A phenylalanine, set among leucine, valine and isoleucine side chains, marked the hydrophobic site on the target, an anti-sigma factor antagonist from Thiorhodovibrio. The binder was a helical miniprotein of 68 residues. Every structure and every effect on binding described here was computed by a predictive model, and none was measured.

Target sequence: MMPSNGQHLDRNTNSMDILVEKQSDALVFVIKGRLDGSTAPRLQEQLISQLAAAPVVILDCAALDYISSAGLRVLLLATKECKKAKRPFGICNLQNEVQEVFKMSGFSSIIGIFDSREQALEKLVPPA

Starting binder sequence: ERLAAALGMSEEEFLKAIIEILEDIGDEEFMEEYFRDLEKAEEHAGPELREIIRELKEALEEYKRKRA

A model of the two together, with the target as the first chain:
């Protein structure tokens, strides 16, 4: 089975898709398209509703084309909630330009940012 | 100055957005954590970025005073 699980939660928000995959003890949210004011609420709902059930949450941004301040709010809120719950949360595969801005602003210090999903899994998921 | 299109905002707009979001979230402990991490980033920053960080720290301190 090459596809992860085929979960496709929404098709009528025309600029973003979310695919949820389980890998190791992490729940990986693969974000495709744009994370902006029209799509950010959908991601927020899915992340927040899943935080109670997942020991590790990873956001895979390899197919993320655009992020606005509304999207940034979702990332910060998820980070805050996971820190309070003592649950690892991380983001991976950001476009280089976005990652550089996060790094230069000190933002990467409060959100775990990783170059790849494999790196995020290695750092956030304890060995069995 | 203008950052990559994928972010949809300039560096100045990005830093301002962080402040506005942190204020809206209203979690002082989370804001303090960012403040400490910002100080660490400042230690390795060049002069231009250090000035931006300094102004951001002043804004955060003002926010804290309003809540005290």
């Amino acid at each position: 089975m090459m596809p992860s699980n085929g979960q496709h939660l929404d098709r009528n928000t025309n600029s973003m898709d979310i695919l949820v995959e389980k890998q190791s003890d992490a729940l990986v949210f693969v974000i495709k398209g744009r994370l902006d004011g029209s799509t950010a609420p959908r991601l927020q709902e899915q992340l927040i509703s899943q935080l109670a059930a997942a020991p590790v949450v990873i956001l895979d941004c390899a197919a993320l084309d655009y992020i606005s301040s509304a999207g940034l709010r979702v990332l910060l809120l998820a980070t805050k909630e996971c820190k309070k719950a003592k649950r690892p949360f991380g983001i991976c595969n950001l476009q280089n330009e976005v990652q550089e801005v996060f790094k230069m602003s000190g933002f990467s210090s409060i959100i775990g940012i990783f170059d790849s999903r494999e790196q995020a899994l290695e750092k956030l998921v304890p060995p069995a | 100055e203008r950052l990559a299109a994928a972010l949809g905002m300039s560096e100045e707009e990005f830093l301002k957005a962080i402040i506005e979001i942190l204020e809206d979230i209203g979690d002082e402990e989370f804001m303090e954590e960012y403040f400490r991490d910002l100080e660490k980033a400042e230690e390795h920053a060049g002069p231009e970025l250090r000035e931006i960080i300094r102004e951001l720290k002043e804004a955060l301190e003002e926010y804290k005073r309003k809540r005290a």

That phenylalanine, target Phe107, lay against Phe14 and Ile18 of the binder's first helix, which continued past target Leu72, Arg73 and Leu76. The binder's N-terminal loop ran beside target Ile67, Val98 and Val101, its second helix reached from target Lys80 and Lys83 to Ile110, and its third met target Met104. Each trial modified the parent sequence, meaning the best design up to that point.

Trial 1, A6R+I21V+I53F, gave a predicted loss of binding. Binder Ala6 had made a backbone hydrogen bond with target Ile67, and binder Ile21 had rested on target Leu72, Arg73 and Leu76, while position 53 had no consistent partner. The variant could not be placed reliably. A shorter valine may have underfilled its patch, but the bulky, charged arginine was also a suspect.

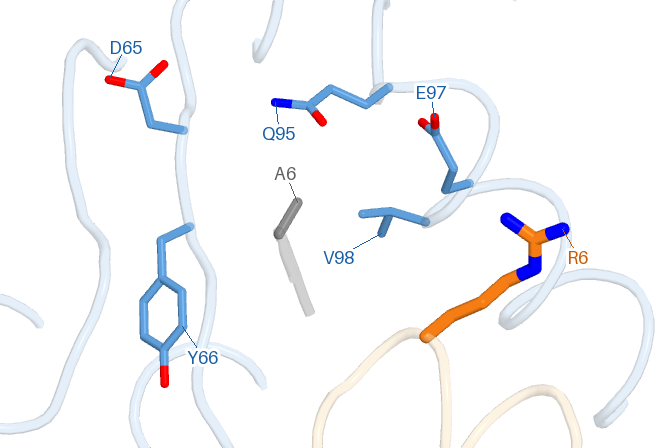
A6R laid onto the parent's pose near target Tyr66, Glu97 and Val98, with the old side chain gray, the new one orange and target residues blue. The close-ups each come from a single predicted structure, whose polar contacts are dashed; the description keeps to bonds found in a majority of the models.

In trial 2, I25V+I53F left computed binding about the same. In the first helix, Val25 kept the isoleucine's contact with target Lys80, adding a backbone hydrogen bond to it and packing against target Leu76 and Leu77. Binder Phe53 reached target Met104. The binder's N-terminal loop gained some contacts but lost its hydrogen bond to target Ile67, so the changes may have cancelled. The parent sequence was kept.

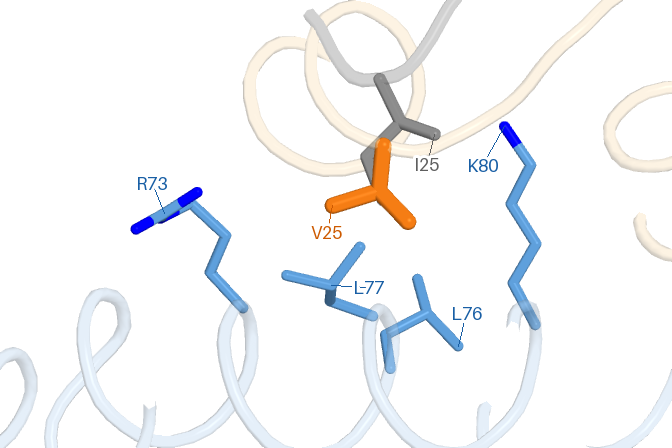
I25V beside target Arg73, Leu76, Leu77 and Lys80.

Computed binding went down with A6R+L22F in trial 3. Binder Leu22, in the first helix, had made no lasting contact with the target, and the variant gave no dependable structure to inspect. Both variants carrying Arg6 had now fallen behind, which cast suspicion on that loop substitution without isolating it.

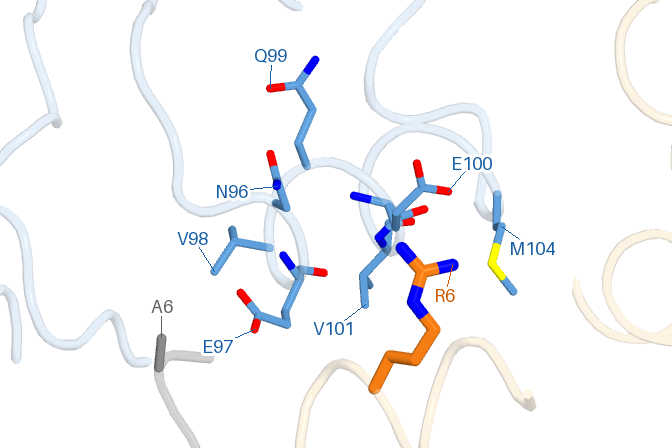
A6R superposed on the parent's pose, with target Glu97, Val98, Glu100 and Val101.

Trial 4 introduced L7W+I18K and was predicted to diminish binding greatly. Leu7 of the binder's loop had covered target Val98 and Val101, and binder Ile18 had leaned on target Phe107. No convincing pose remained. Burying a lysine's charge in a hydrophobic patch is usually costly, and tryptophan may also have been too large for its space.

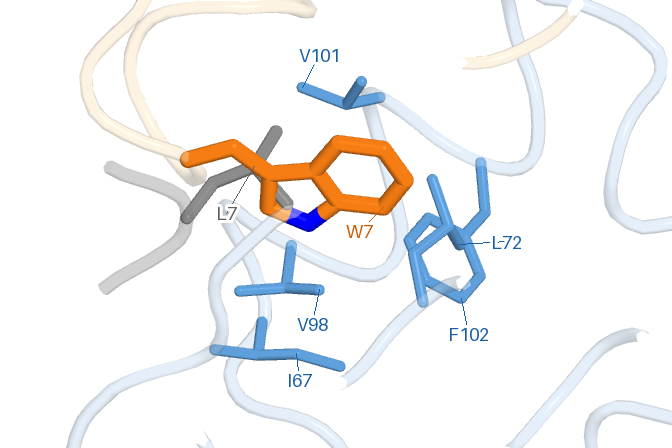
L7W overlaid on the parent's pose among target Ile67, Val98, Val101 and Phe102.

With A6Y+E11L+F14W, trial 5 produced no appreciable change in predicted binding. Binder Tyr6 preserved the backbone bond to target Ile67 and spread over target Asp65, Gln95 and Val98. Binder Trp14 stayed on target Leu72, Val101 and Phe102 and hydrogen-bonded to Ser105, but lacked the phenylalanine's contact with target Phe107. Position 11 remained peripheral. These larger aromatics were accommodated together without a net benefit, and none was retained.

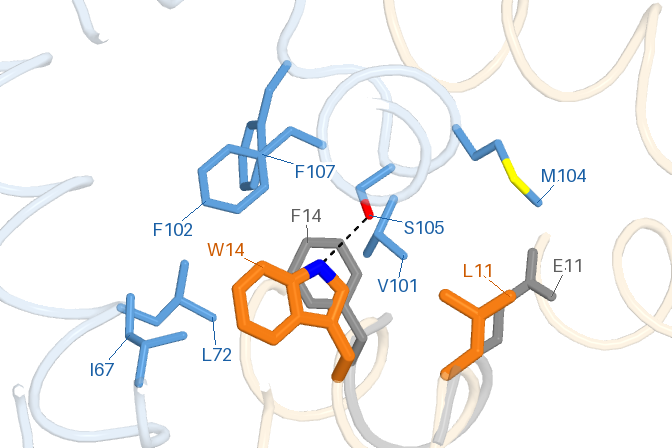
F14W and E11L with target Leu72, Val101, Phe102, Met104, Ser105 and Phe107.

Trial 6, M9E+Y34L+D37Y, brought a large predicted loss. Binder Met9 had lain against target Ser68 and Ser69. In the second helix, Tyr34 had bonded to the backbone of target Ser105 and touched target Ile110, while binder Asp37 had met target Ser109 and Ile110. With separate parts of the interface altered and no trustworthy pose, the cause could not be assigned.

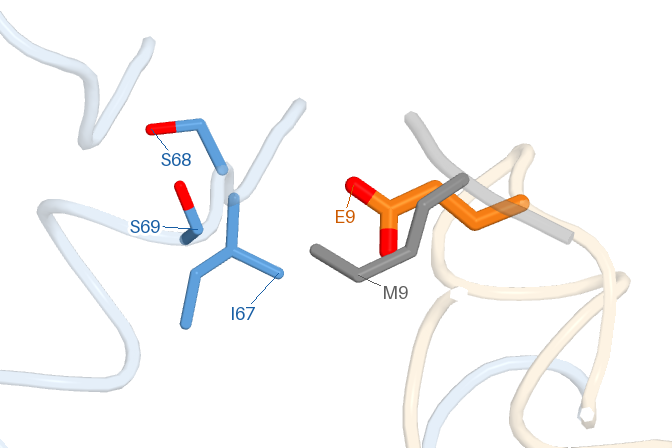
M9E placed on the parent's pose beside target Ile67, Ser68 and Ser69.

F14Q+D24N, in trial 7, made the design far less likely to bind, by the model. Binder Phe14 had nestled among target Leu72, Val101, Phe102 and Phe107, and binder Asp24 had formed a salt bridge with target Arg73. Glutamine is a poor substitute for a ring in such nonpolar surroundings, and asparagine has no charge to offer an arginine. Either could explain why the variant found no settled position.

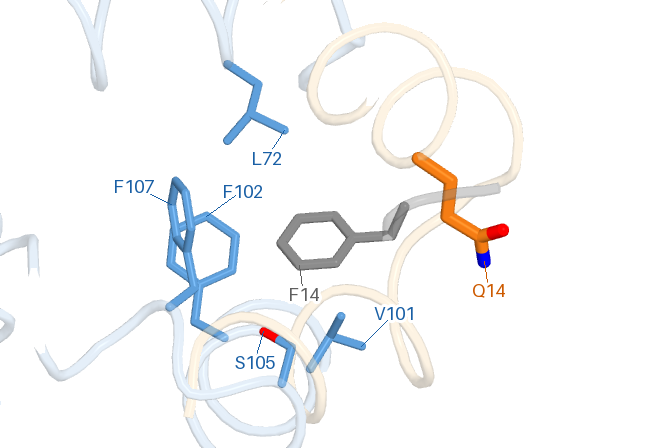
F14Q laid onto the parent's pose among target Leu72, Val101, Phe102, Ser105 and Phe107.

Trial 8 tested S10T alone, and computed binding held level. Neither serine nor threonine engaged the target consistently from this loop position just before the first helix, so the extra methyl group presumably had little to act on. Serine stayed.

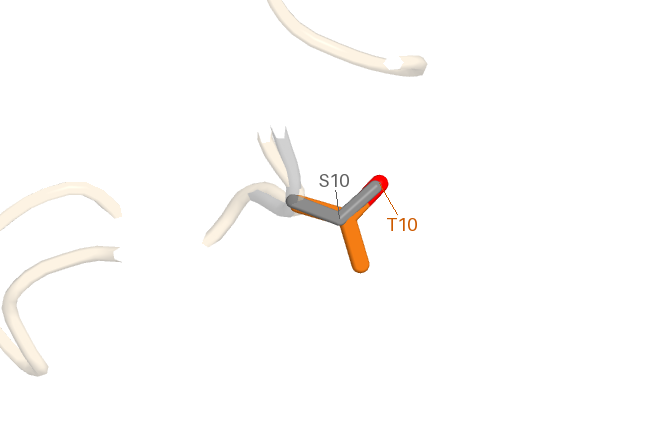
S10T, with no target residue near enough to be drawn.

In trial 9, G8S+L15I+E29Q was expected to reduce affinity. Binder Gly8 had only grazed target Tyr66 and Ile67, binder Leu15 had touched target Ser105, and position 29 had no regular partner. The variant's placement was uncertain, and these modest contacts explained little. Possibly the loop needed glycine's backbone freedom, or the helix took poorly to a beta-branched residue.

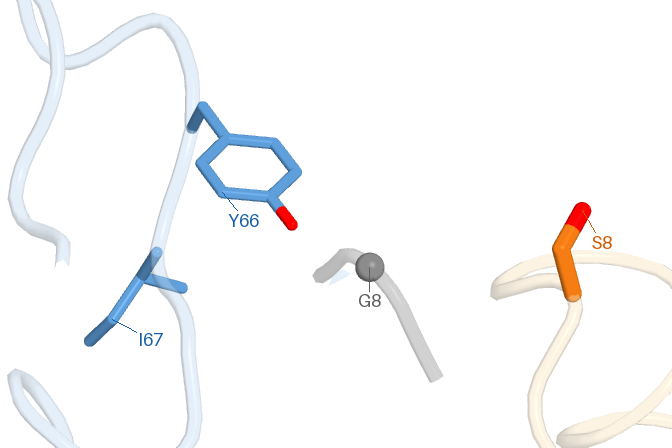
G8S superposed on the parent's pose next to target Tyr66 and Ile67.

Computed binding went down sharply in trial 10, with I21K+F30A. Binder Ile21 and Phe30 had both covered target Leu76, the ring of the second helix extending to target Thr79, Lys80 and Lys83. One substitution put a charge on this surface and the other removed the ring, probably stripping away much of the hydrophobic packing along that target helix. No reliable complex emerged.

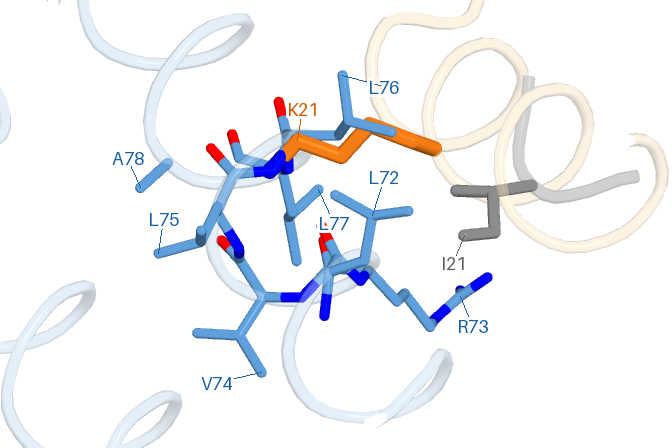
I21K overlaid on the parent's pose, with target Leu72, Arg73, Leu76 and Leu77.

Trial 11, D24Q+Y34F, was predicted to diminish binding. Glutamine removed the charge that had paired with target Arg73, and phenylalanine removed the hydroxyl available to the backbone of target Ser105. The new pose was doubtful, and this trial alone could not tell which removal mattered.

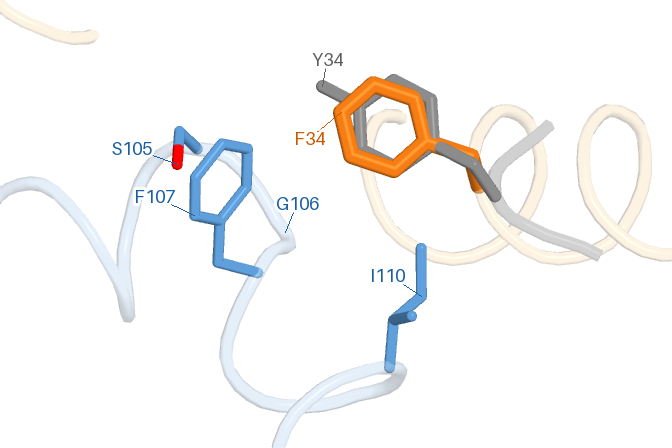
Y34F near target Ser105, Gly106, Phe107 and Ile110.

L7M+D24E+D27K followed in trial 12, with a large predicted loss. Asp27, in the loop after the binder's first helix, had lain against target Lys80 and paired with target Lys84, so a lysine there plausibly met repulsion. The other substitutions could also have disturbed the packing on target Val98 and Val101 or the salt bridge to target Arg73. There was no credible pose to distinguish these possibilities.

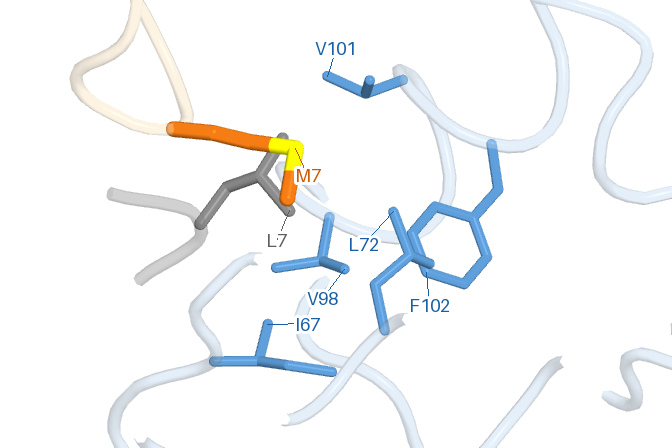
L7M placed on the parent's pose among target Ile67, Val98, Val101 and Phe102.

In trial 13, I21L by itself left the design less likely to bind, by the model. Isoleucine had fitted against target Leu72, Arg73 and Leu76, whereas the leucine variant could not be docked with any certainty. The two side chains share their size and nonpolar character, so the position of the branch appeared to matter. This made the earlier replacements of binder Ile21 more suspect as well.

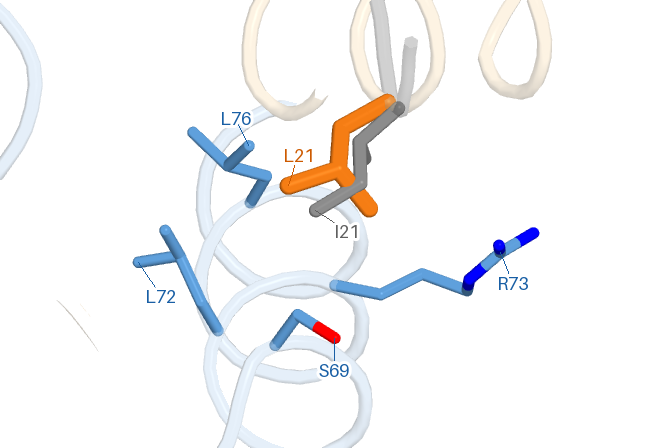
I21L beside target Ser69, Leu72, Arg73 and Leu76.

Trial 14 changed the N-terminal loop with L3V+A6M+L7F, and expected affinity was essentially unchanged. Binder Phe7 added target Ile67 and Phe102 to the leucine's contacts, and binder Met6 lay on target Tyr66 and Val98 but lost the backbone bond. Binder Val3 no longer reached target Val101, and binder Met9 left target Ser68 and Ser69. The loop seemed to have traded contacts evenly, and the starting design remained the parent sequence.

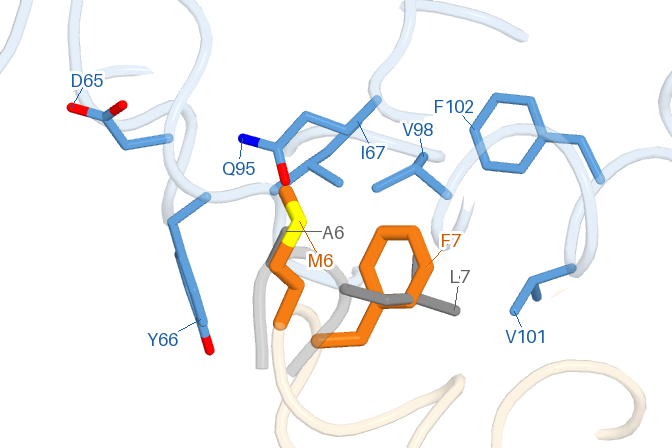
L7F and A6M with target Tyr66, Ile67, Val98, Val101 and Phe102.

Trial 15, L22F+Y34F+L49A, was predicted to boost binding. Binder Phe22 reached target Leu76, which leucine had not steadily done. Binder Phe34 gave up the hydrogen bond to target Ser105 but stayed on target Ile110, and the smaller Ala49 of the third helix still touched target Met104. Farther along that helix, Ile52 and Ile53 gained contacts with target Ser105 and Gly106 respectively, suggesting a slight reseating.

No single substitution could take the credit. The tyrosine hydroxyl was evidently dispensable in this setting, however, which pointed tentatively to D24Q as the problem in trial 11. The variant became the parent sequence.

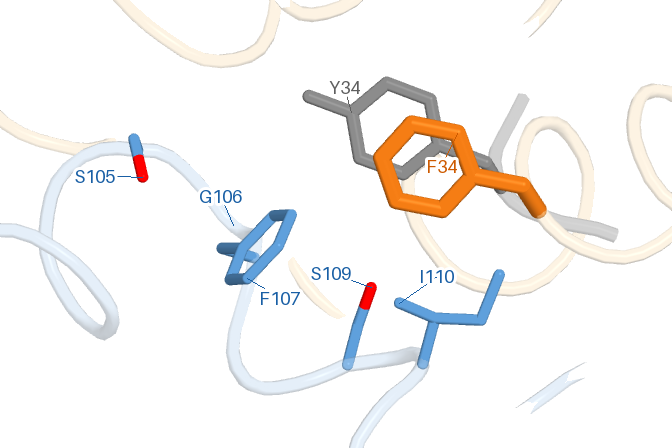
Y34F with target Ser105, Gly106, Phe107, Ser109 and Ile110.

With F35I+I52V in trial 16, computed binding went up. Position 35 of the second helix had no persistent target contact before or after, and binder Val52 kept target Ser105 while releasing Met104. Those contacts did not explain the gain. Binder Phe34 now met target Phe107, so the smaller side chains may have acted indirectly, through the packing of the binder's helices. Both substitutions were carried forward.

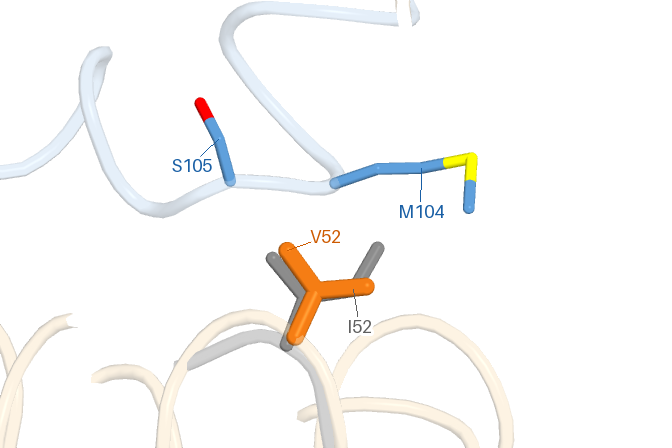
I52V beside target Met104 and Ser105.

Trial 17, D37N, was expected to enhance affinity. The aspartate had simply rested against target Ser109, whereas asparagine kept that contact and hydrogen-bonded to the serine's backbone. An amide can donate a hydrogen bond to a backbone carbonyl, which a charged carboxylate cannot, and this was the likely advantage. Having been tested alone, the substitution could be credited directly, and it joined the parent sequence.

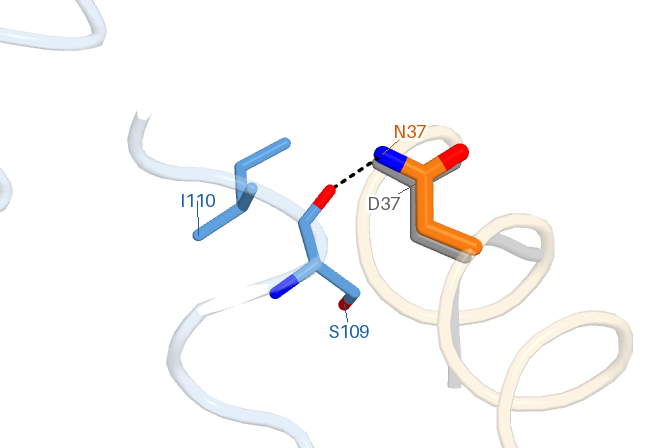
D37N next to target Ser109 and Ile110.

In trial 18, F30Y+E33L gave neither a predicted gain nor a loss. Binder Tyr30 bonded to the backbone of target Leu76 but lacked the phenylalanine's contacts with target Thr79 and Lys83. Binder Leu33 still lay against target Lys83 and Ile110, without the glutamate's salt bridge to the lysine. The new polar contact may merely have offset what was surrendered, and the pair was not adopted.

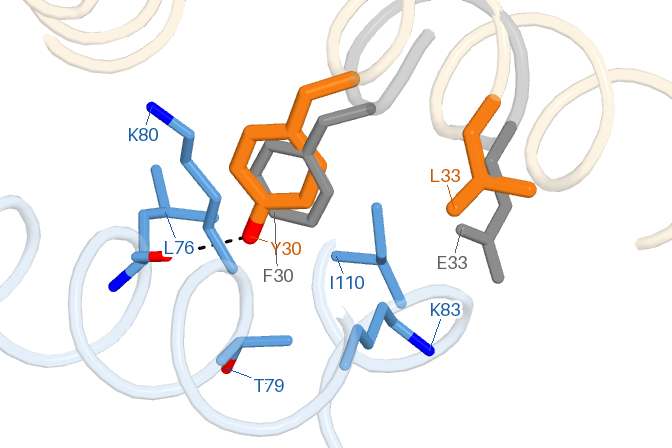
F30Y and E33L with target Leu76, Thr79, Lys80, Lys83 and Ile110.

Computed binding went down with A5R in trial 19. Ala5 of the binder's loop had only brushed target Tyr66, and arginine added just a glancing approach to target Glu97, with no salt bridge. Elsewhere, binder Ile25 picked up target Leu77. The contacts offered no clear reason for the loss, and alanine was kept.

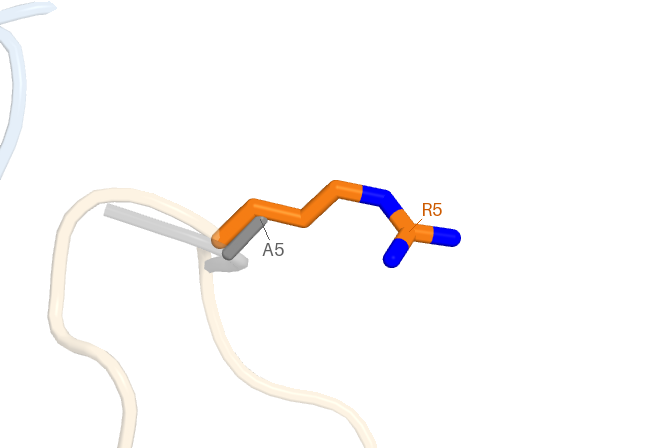
A5R, with no target residue close enough to appear.

The best design overall was that of trial 17, carrying L22F+Y34F+F35I+D37N+L49A+I52V. Its interface was modelled with confidence, and it was predicted to be far more likely to bind than the starting design.

Final binder sequence: ERLAAALGMSEEEFLKAIIEIFEDIGDEEFMEEFIRNLEKAEEHAGPEAREVIRELKEALEEYKRKRA

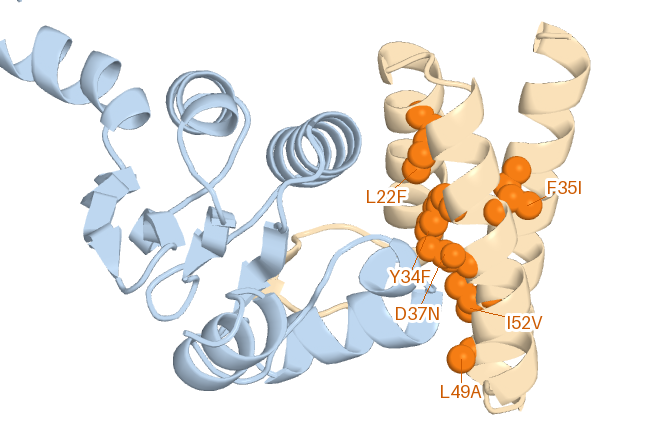
The whole final complex, with the target pale blue, the binder pale orange and the side chains that differ from the start as orange spheres.

Taken together, the predictions favored a continuous hydrophobic face with polar partners at its edges. The binder's first helix supplied an aromatic ring at position 14 for target Leu72, Phe102 and Phe107, a nonpolar side chain at 18, and isoleucine specifically at 21. Phenylalanines at binder positions 22 and 30 covered target Leu76, and another at 34 met target Phe107 and Ile110. Smaller side chains at binder positions 35, 49 and 52 accompanied predicted gains, though only in combinations.

At the edges, the predictions favored asparagine at binder position 37 for the backbone of target Ser109. The best design also kept acidic residues at 24, 27 and 33, facing target Arg73, Lys80 and Lys83, although the one at 33 was replaceable alongside F30Y. The N-terminal loop tolerated some larger hydrophobic residues without a net benefit. The predictions argued against leucine at 21 and arginine at 5 and, less directly, against polar or charged residues at 14, 18 and 21, arginine at 6, lysine at 27, loss of the ring at 30, and replacement of the binder's Asp24.